# Side-chain changes in a nanobody designed against a CRM domain-containing protein

The target is a CRM domain-containing protein from Gammaproteobacteria. The site combines helical surfaces with a strand and nearby loops.

Target sequence: MAISNEQRKAYRAIGHQLNPIVTIASNGLTEGVIEELNRALDDHELIKIKVSVGDRELKKEVIAEVLKISKAELVQQIGNTALLIRRNPKAKPNLSNLKRL

Starting nanobody (VHH) sequence: QVQLVETGGGLVQTGGSLRLSCKASGRAFGLLTMGWFRQAPGKERDFVAKIGTADGSTTYADSVKGRFTISRDNASNMVYLLMNNLKPEDTAVYYCAASLLNIRGRMSTSEVNYWGQGTQVTVSS

Co-folded model of the target and the binder:
Amino acid sequence: MAISNEQRKAYRAIGHQLNPIVTIASNGLTEGVIEELNRALDDHELIKIKVSVGDRELKKEVIAEVLKISKAELVQQIGNTALLIRRNPKAKPNLSNLKRL
Amino acid sequence: QVQLVETGGGLVQTGGSLRLSCKASGRAFGLLTMGWFRQAPGKERDFVAKIGTADGSTTYADSVKGRFTISRDNASNMVYLLMNNLKPEDTAVYYCAASLLNIRGRMSTSEVNYWGQGTQVTVSS
């Protein structure tokens, strides 16, 4: 089901030190952005993204679409940033933000 | 929330023309990939045409290529489908569609985030 409150708190603590690694802007969810998003989730598992779309309600819908297409879970949203988790059992320890940090 | 309202459907003779219009409500029309689908009786919704966000790139189903033209006016939040040389097999309910995805190729129904209510186009012999 969804991540627990304890897991969420732990992910937030790690996420606080992360910089956004993927940005969604005026061109929206292009193939390139989707590929970049999936690679980031595969490698790092826990990532921060920036959503700069200029409309508060549309931002929420874009984030929902991101979760749908990536199958990631939303840990936290603050302003234009969203913290996402998608576990990968094969992620390399030196790349995973859950293992290296 | 995006709402889509189609107009311009109706009855037309074989060989005739119609222009469908779709008004999109909401602030971020320019971010949306827009398209048209159609559903004939007893069939599923089929892709007709798509127009991208920034460059206005277009994609058409093979069955309408050369006869139909999709266009958009971002200033008025309008999408149009100009349908020329209509045939009885074009008879269907036509739906305006919008997607948050900006990817190449035809638009599938699973990619559609917002649907219009549909407008009937009937092409008589």

All structures, and all judgments of whether a change strengthens, weakens or preserves binding, are computed rather than measured. Numbering is sequential along each chain, not by an antibody scheme, and residues belong to the binder unless assigned to the target.

## 1. F29S

F29 in CDR1 has no stable target contact. With F29S, the nanobody is predicted to be a far poorer binder than the starting design, which remains the running best. The variant cannot be placed reliably on the target. Contacts do not explain this, though the phenyl ring may support the fold of CDR1.

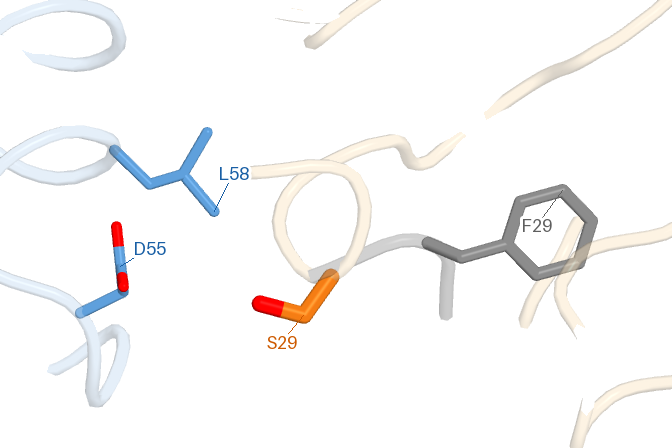
F29S overlaid on the earlier pose, with the old side chain gray, the new one orange, and target D55 and L58 blue. Only one of the repeated predictions is pictured each time, with dashes for its possible hydrogen bonds; the text counts only contacts that most of the models share.

## 2. L101F and I103L

In CDR3, L101 lies against target L29, E65 and I69, and I103 against target E31. The double mutant is computationally classified as affinity-enhancing and becomes the running best. Both positions keep their partners, while F101 adds target I34 and L103 adds target T30. L100 gains a backbone hydrogen bond with target L29 but leaves target E65. Fuller nonpolar packing probably helps, although neither change is isolated.

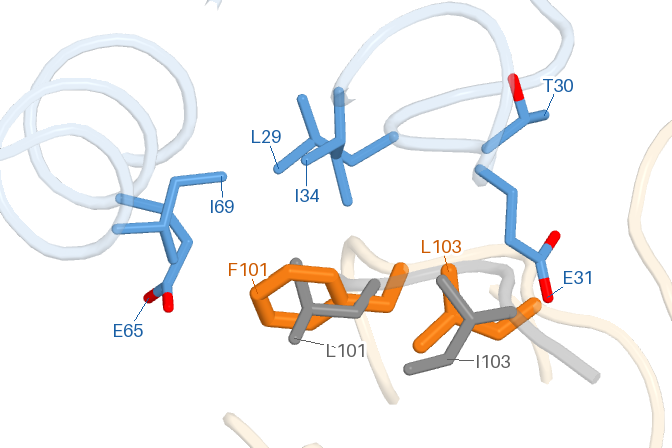
L101F and I103L with target L29, T30, E31, I34, E65 and I69.

## 3. N102F and Y114K

N102 hydrogen-bonds to the backbone of target N27 and L29 and touches target T30. Y114, also in CDR3, grazes target L58 and E61. According to the structural model, these changes greatly decrease binding, and both are dropped. F102 loses the bond to target N27, and K114 has no stable contact. The missing bond may matter, since a phenyl ring cannot replace an amide donor, but either change could be responsible.

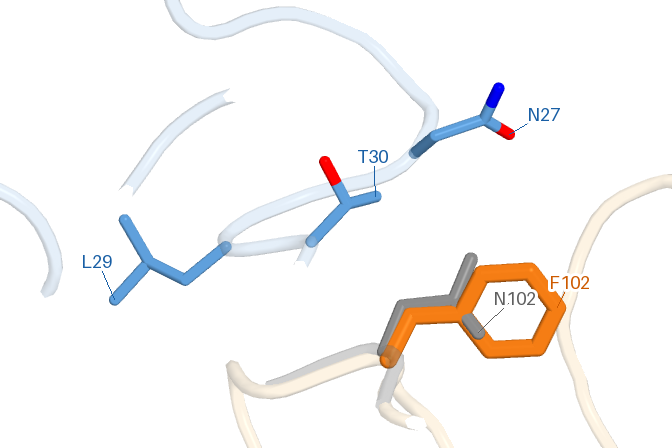
N102F with target N27, L29 and T30.

## 4. L103N

L103 rests on target T30 and E31. Modeling suggests that upon L103N the binder loses much of its affinity, so leucine stays. N103 hydrogen-bonds to the backbone of target E31 but leaves target T30, and R104 loses its backbone bond and packing with target E31. The new bond apparently cannot repay these losses.

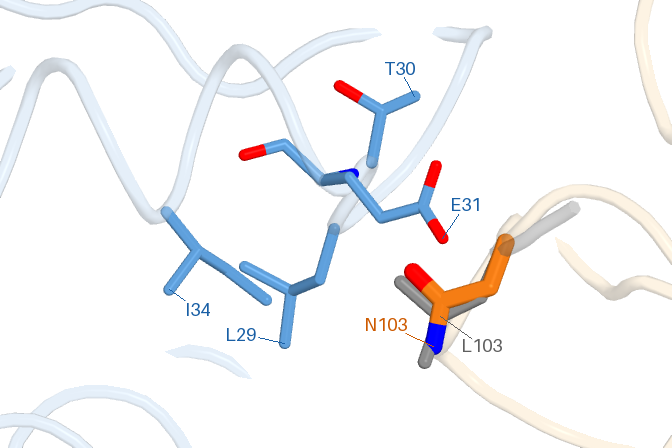
L103N with target L29, T30, E31 and I34.

## 5. F101N

F101 contacts target L29, I34, E65 and I69. With F101N included, the binder is expected to fall far short of the running best, and the change is discarded. N101 only hydrogen-bonds to target E65, while L100 loses its bond to target L29 and its packing against target L58 and V62. The ring likely both covers a hydrophobic patch and positions its neighbor.

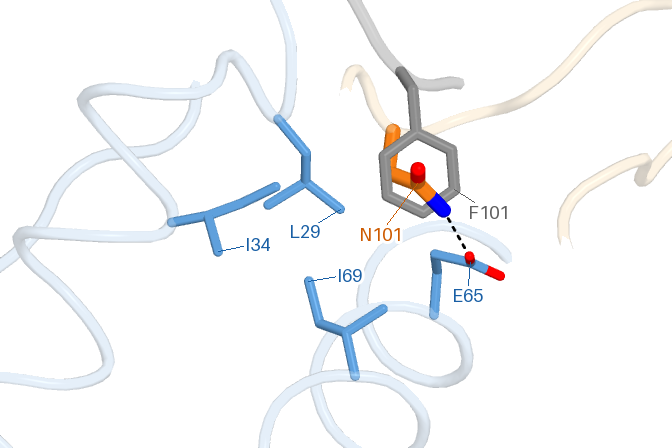
F101N with target L29, I34, E65 and I69.

## 6. N102T and L103Y

N102 bonds to the backbone of target N27 and L29, while L103 covers target T30 and E31. The pair gives a predicted binder far poorer than the running best and is not kept. No reliable pose emerges, so contacts offer no explanation. Threonine may be too short to reach target N27, or tyrosine too bulky.

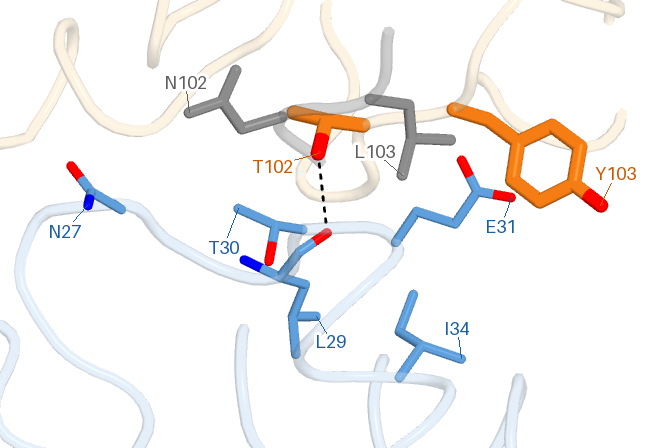
N102T and L103Y with target N27, L29, T30, E31 and I34.

## 7. L31Y

L31 in CDR1 touches target S26, V53 and L58. The predicted classification of L31Y is affinity-enhancing, making this the running best. Y31 keeps those partners and adds target A25. Its larger ring probably fills the space between the target's loops and helix more completely.

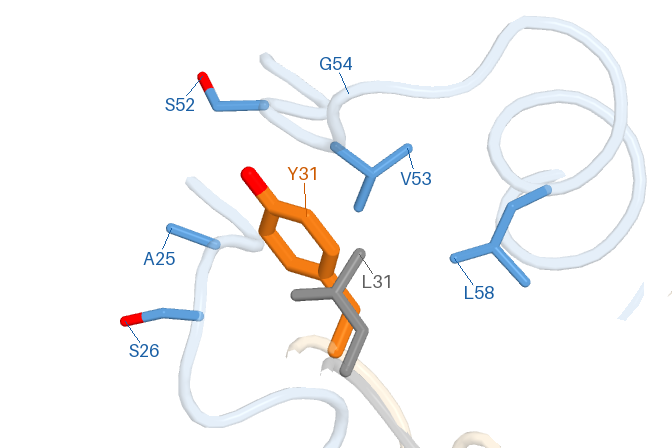
L31Y with target A25, S26, V53 and L58.

## 8. T53R and R104H

T53 in CDR2 hydrogen-bonds to the backbone of target S26, and R104 meets target E31 through packing and a backbone hydrogen bond. In the structural model, these changes leave binding about the same, and neither is adopted. Both new residues preserve the old contacts. R53 also touches target N27, and H104 adds a hydrogen bond to target E31. Such additions may gain little over contact with water.

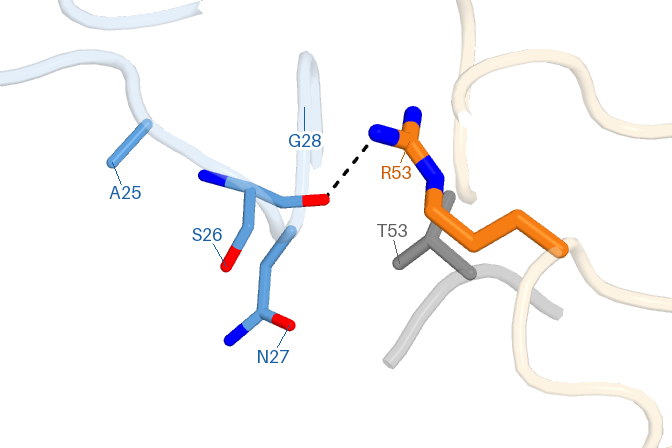
T53R with target A25, S26, N27 and G28.

## 9. G30N

G30 in CDR1 only brushes target S26. Modeling suggests that the binder retains its affinity upon G30N, and the running best stands. N30 has no persistent target contact, which plausibly explains the neutral result.

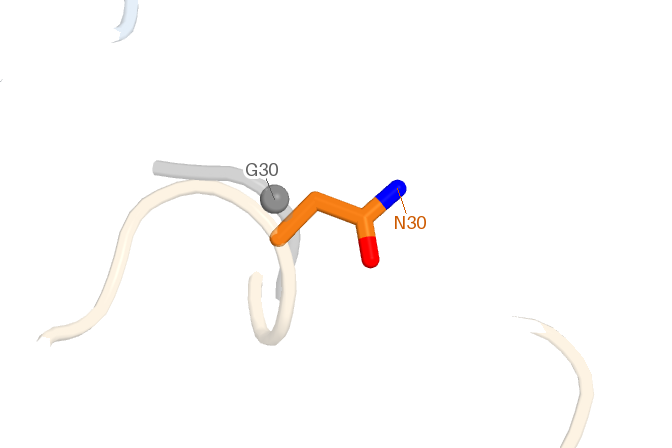
G30N, with no target residue near enough to be drawn.

## 10. T53Y and F101N

T53 bonds to the backbone of target S26, and F101 sits against target L29, I34, E65 and I69. With both changes present, the binder is expected to underperform the running best by a wide margin, so neither is kept. Y53 bonds to the backbone of target N27 and G28. N101 again bonds only to target E65, and L100 loses the same contacts as in step 5. That step suggests F101N is enough to account for the decline.

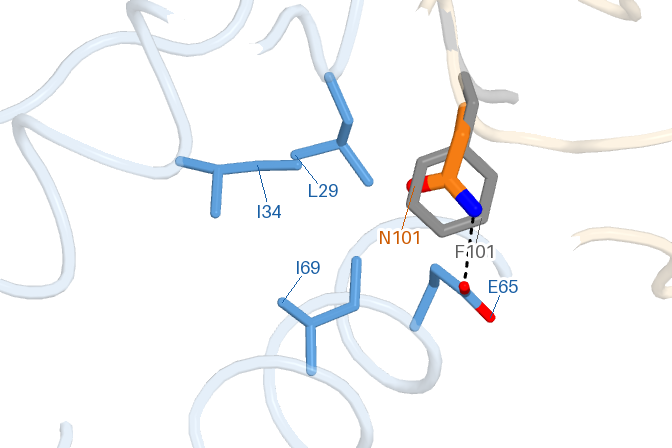
F101N with target L29, I34, E65 and I69.

## 11. Y31N and L103K

Y31 touches target A25, S26, V53 and L58, and L103 touches target T30 and E31. The variant is predicted to be a poorer binder than the running best and is set aside. N31 retains only target L58, and K103 only target E31. Reduced packing at either position could be the cause.

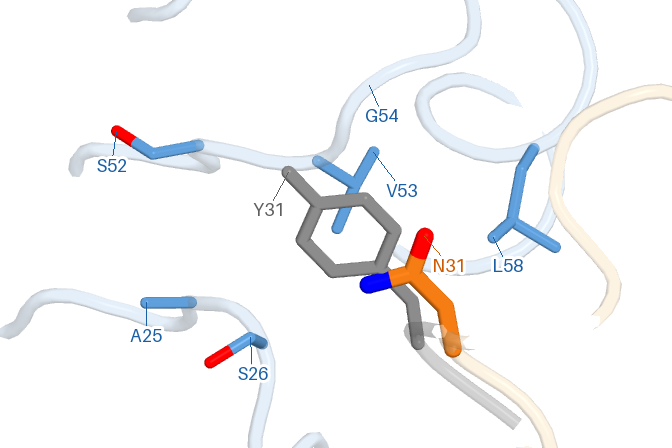
Y31N with target A25, S26, V53 and L58.

## 12. Y31V and N102D

Y31 spans target A25, S26, V53 and L58, while N102 engages target N27, L29 and T30. This mutant is computed to be affinity-reducing and is not carried forward. V31 loses target A25, and D102 keeps only its backbone bond with target L29. T53 and R104 also lose hydrogen bonds. Valine's shorter reach and aspartate's lack of a side-chain donor may both contribute.

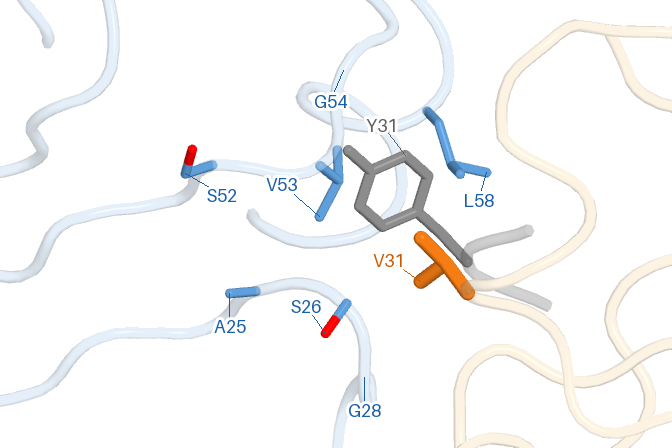
Y31V with target A25, S26, G28, V53 and L58.

## 13. L32G and T53M

L32 in CDR1 has marginal contact with target L58, and T53 bonds to the backbone of target S26. According to the structural model, the pair increases binding, and it joins the running best. G32 forms a backbone-to-backbone bond with target S26, while M53 has no stable contact. R27 gains packing against target L58 and a salt bridge with target E61. The A28 backbone bonds to target D55, and both A28 and L100 leave target L58. Glycine may let CDR1 settle differently, but its effect cannot be separated from that of T53M.

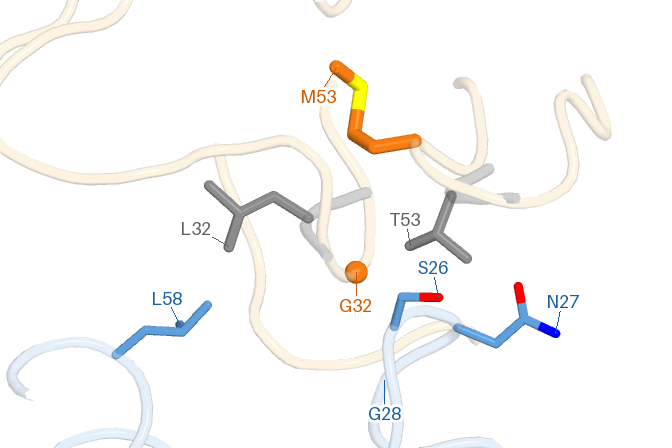
L32G and T53M with target S26, N27, G28 and L58.

## 14. Y31S

Y31 now contacts target A25, S26, G28, V53, L58 and V62. Modeling indicates a large loss of affinity upon Y31S, so tyrosine stays. The variant has no dependable pose. Serine keeps a hydroxyl but lacks the ring, suggesting that this position needs bulk and reach.

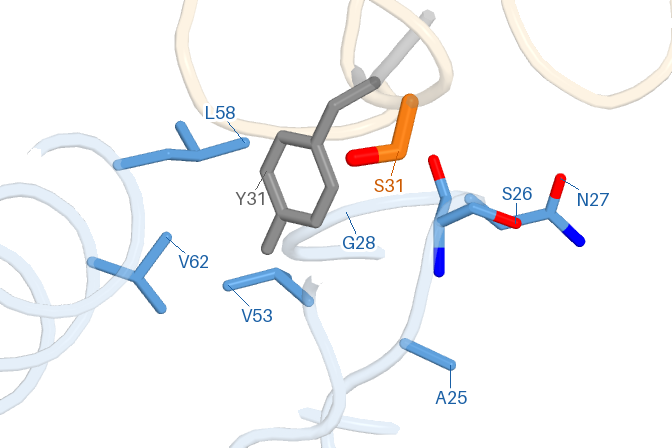
Y31S overlaid on the earlier pose, with target A25, S26, G28, V53, L58 and V62.

## 15. F101A

F101 still covers target L29, I34, E65 and I69. As long as it carries F101A, the binder is expected to trail far behind the running best, and the change is rejected. A101 merely grazes target L29, and CDR1 loses its backbone bonds to target D55 and S26. As with asparagine, removing the ring seems to loosen contacts beyond its own.

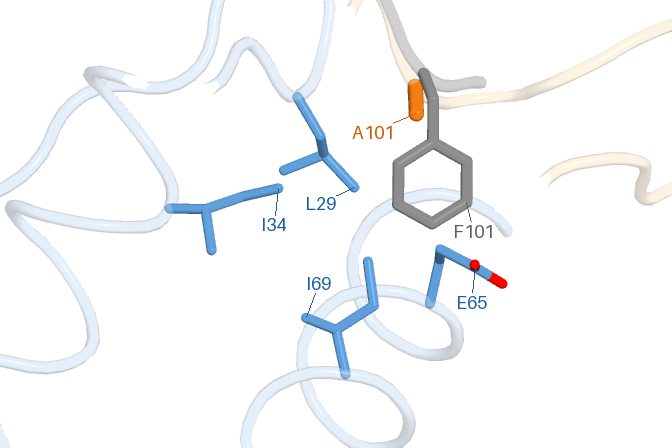
F101A with target L29, I34, E65 and I69.

## 16. G30L and L100Q

G30 lightly touches target S26. L100 in CDR3 shares a backbone bond with target L29 and lies against target E61, V62 and E65. Together, the changes yield a far poorer predicted binder than the running best, and both are dropped. Without a reliable pose, the cause is uncertain. Glutamine may suit target V62 poorly, or leucine may disturb CDR1 where asparagine does not.

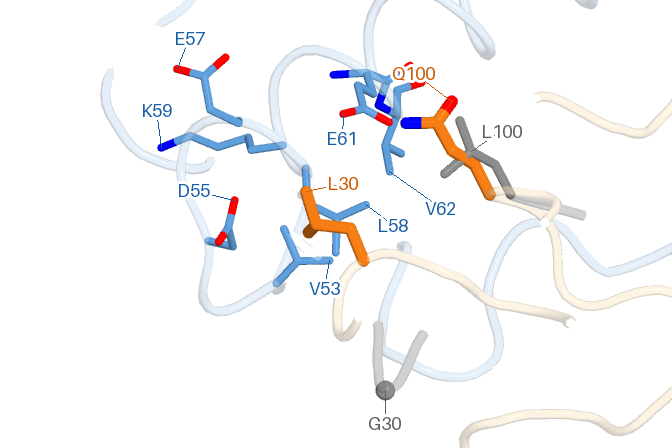
G30L and L100Q overlaid on the earlier pose, with target V53, D55, L58, E61 and V62.

## The resulting design

The overall best comes from step 13 and carries L31Y, L32G, T53M, L101F and I103L. It is predicted to bind far better than the starting design, and its interface is modeled with confidence.

Final sequence: QVQLVETGGGLVQTGGSLRLSCKASGRAFGYGTMGWFRQAPGKERDFVAKIGMADGSTTYADSVKGRFTISRDNASNMVYLLMNNLKPEDTAVYYCAASLFNLRGRMSTSEVNYWGQGTQVTVSS

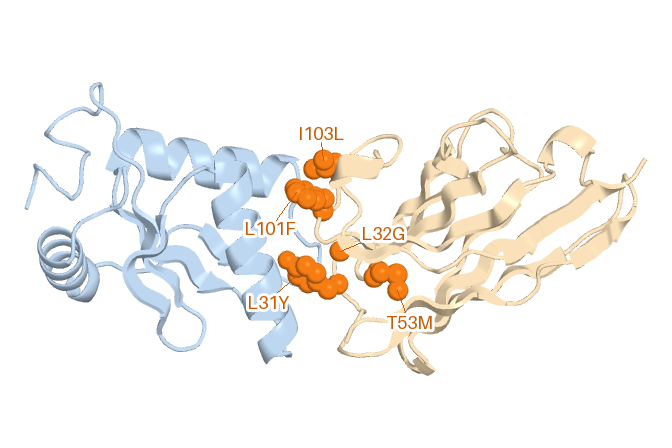
The final complex, with the target pale blue, the binder pale orange, and side chains that differ from the start as orange spheres.

## What the predictions favor

The predictions favor two aromatic anchors: tyrosine at binder position 31, between target A25, S26, V53 and L58, and phenylalanine at 101, against target L29, I34 and I69. Leucines at 100 and 103 extend the packing. The target loop from S26 to L29 offers backbone hydrogen bonds, met by G32, L100 and N102. The preferences for glycine, leucine and asparagine at those positions rest only on paired changes. R27, R104, N113 and Y114 supply polar contacts to target E31, E61 and E65.

The predictions disfavor small side chains at either anchor, asparagine at 103, and serine in place of F29, even though F29 has no stable target contact. Position 53 appears more tolerant. On this surface, trading hydrophobic packing for a new hydrogen bond is predicted to weaken binding.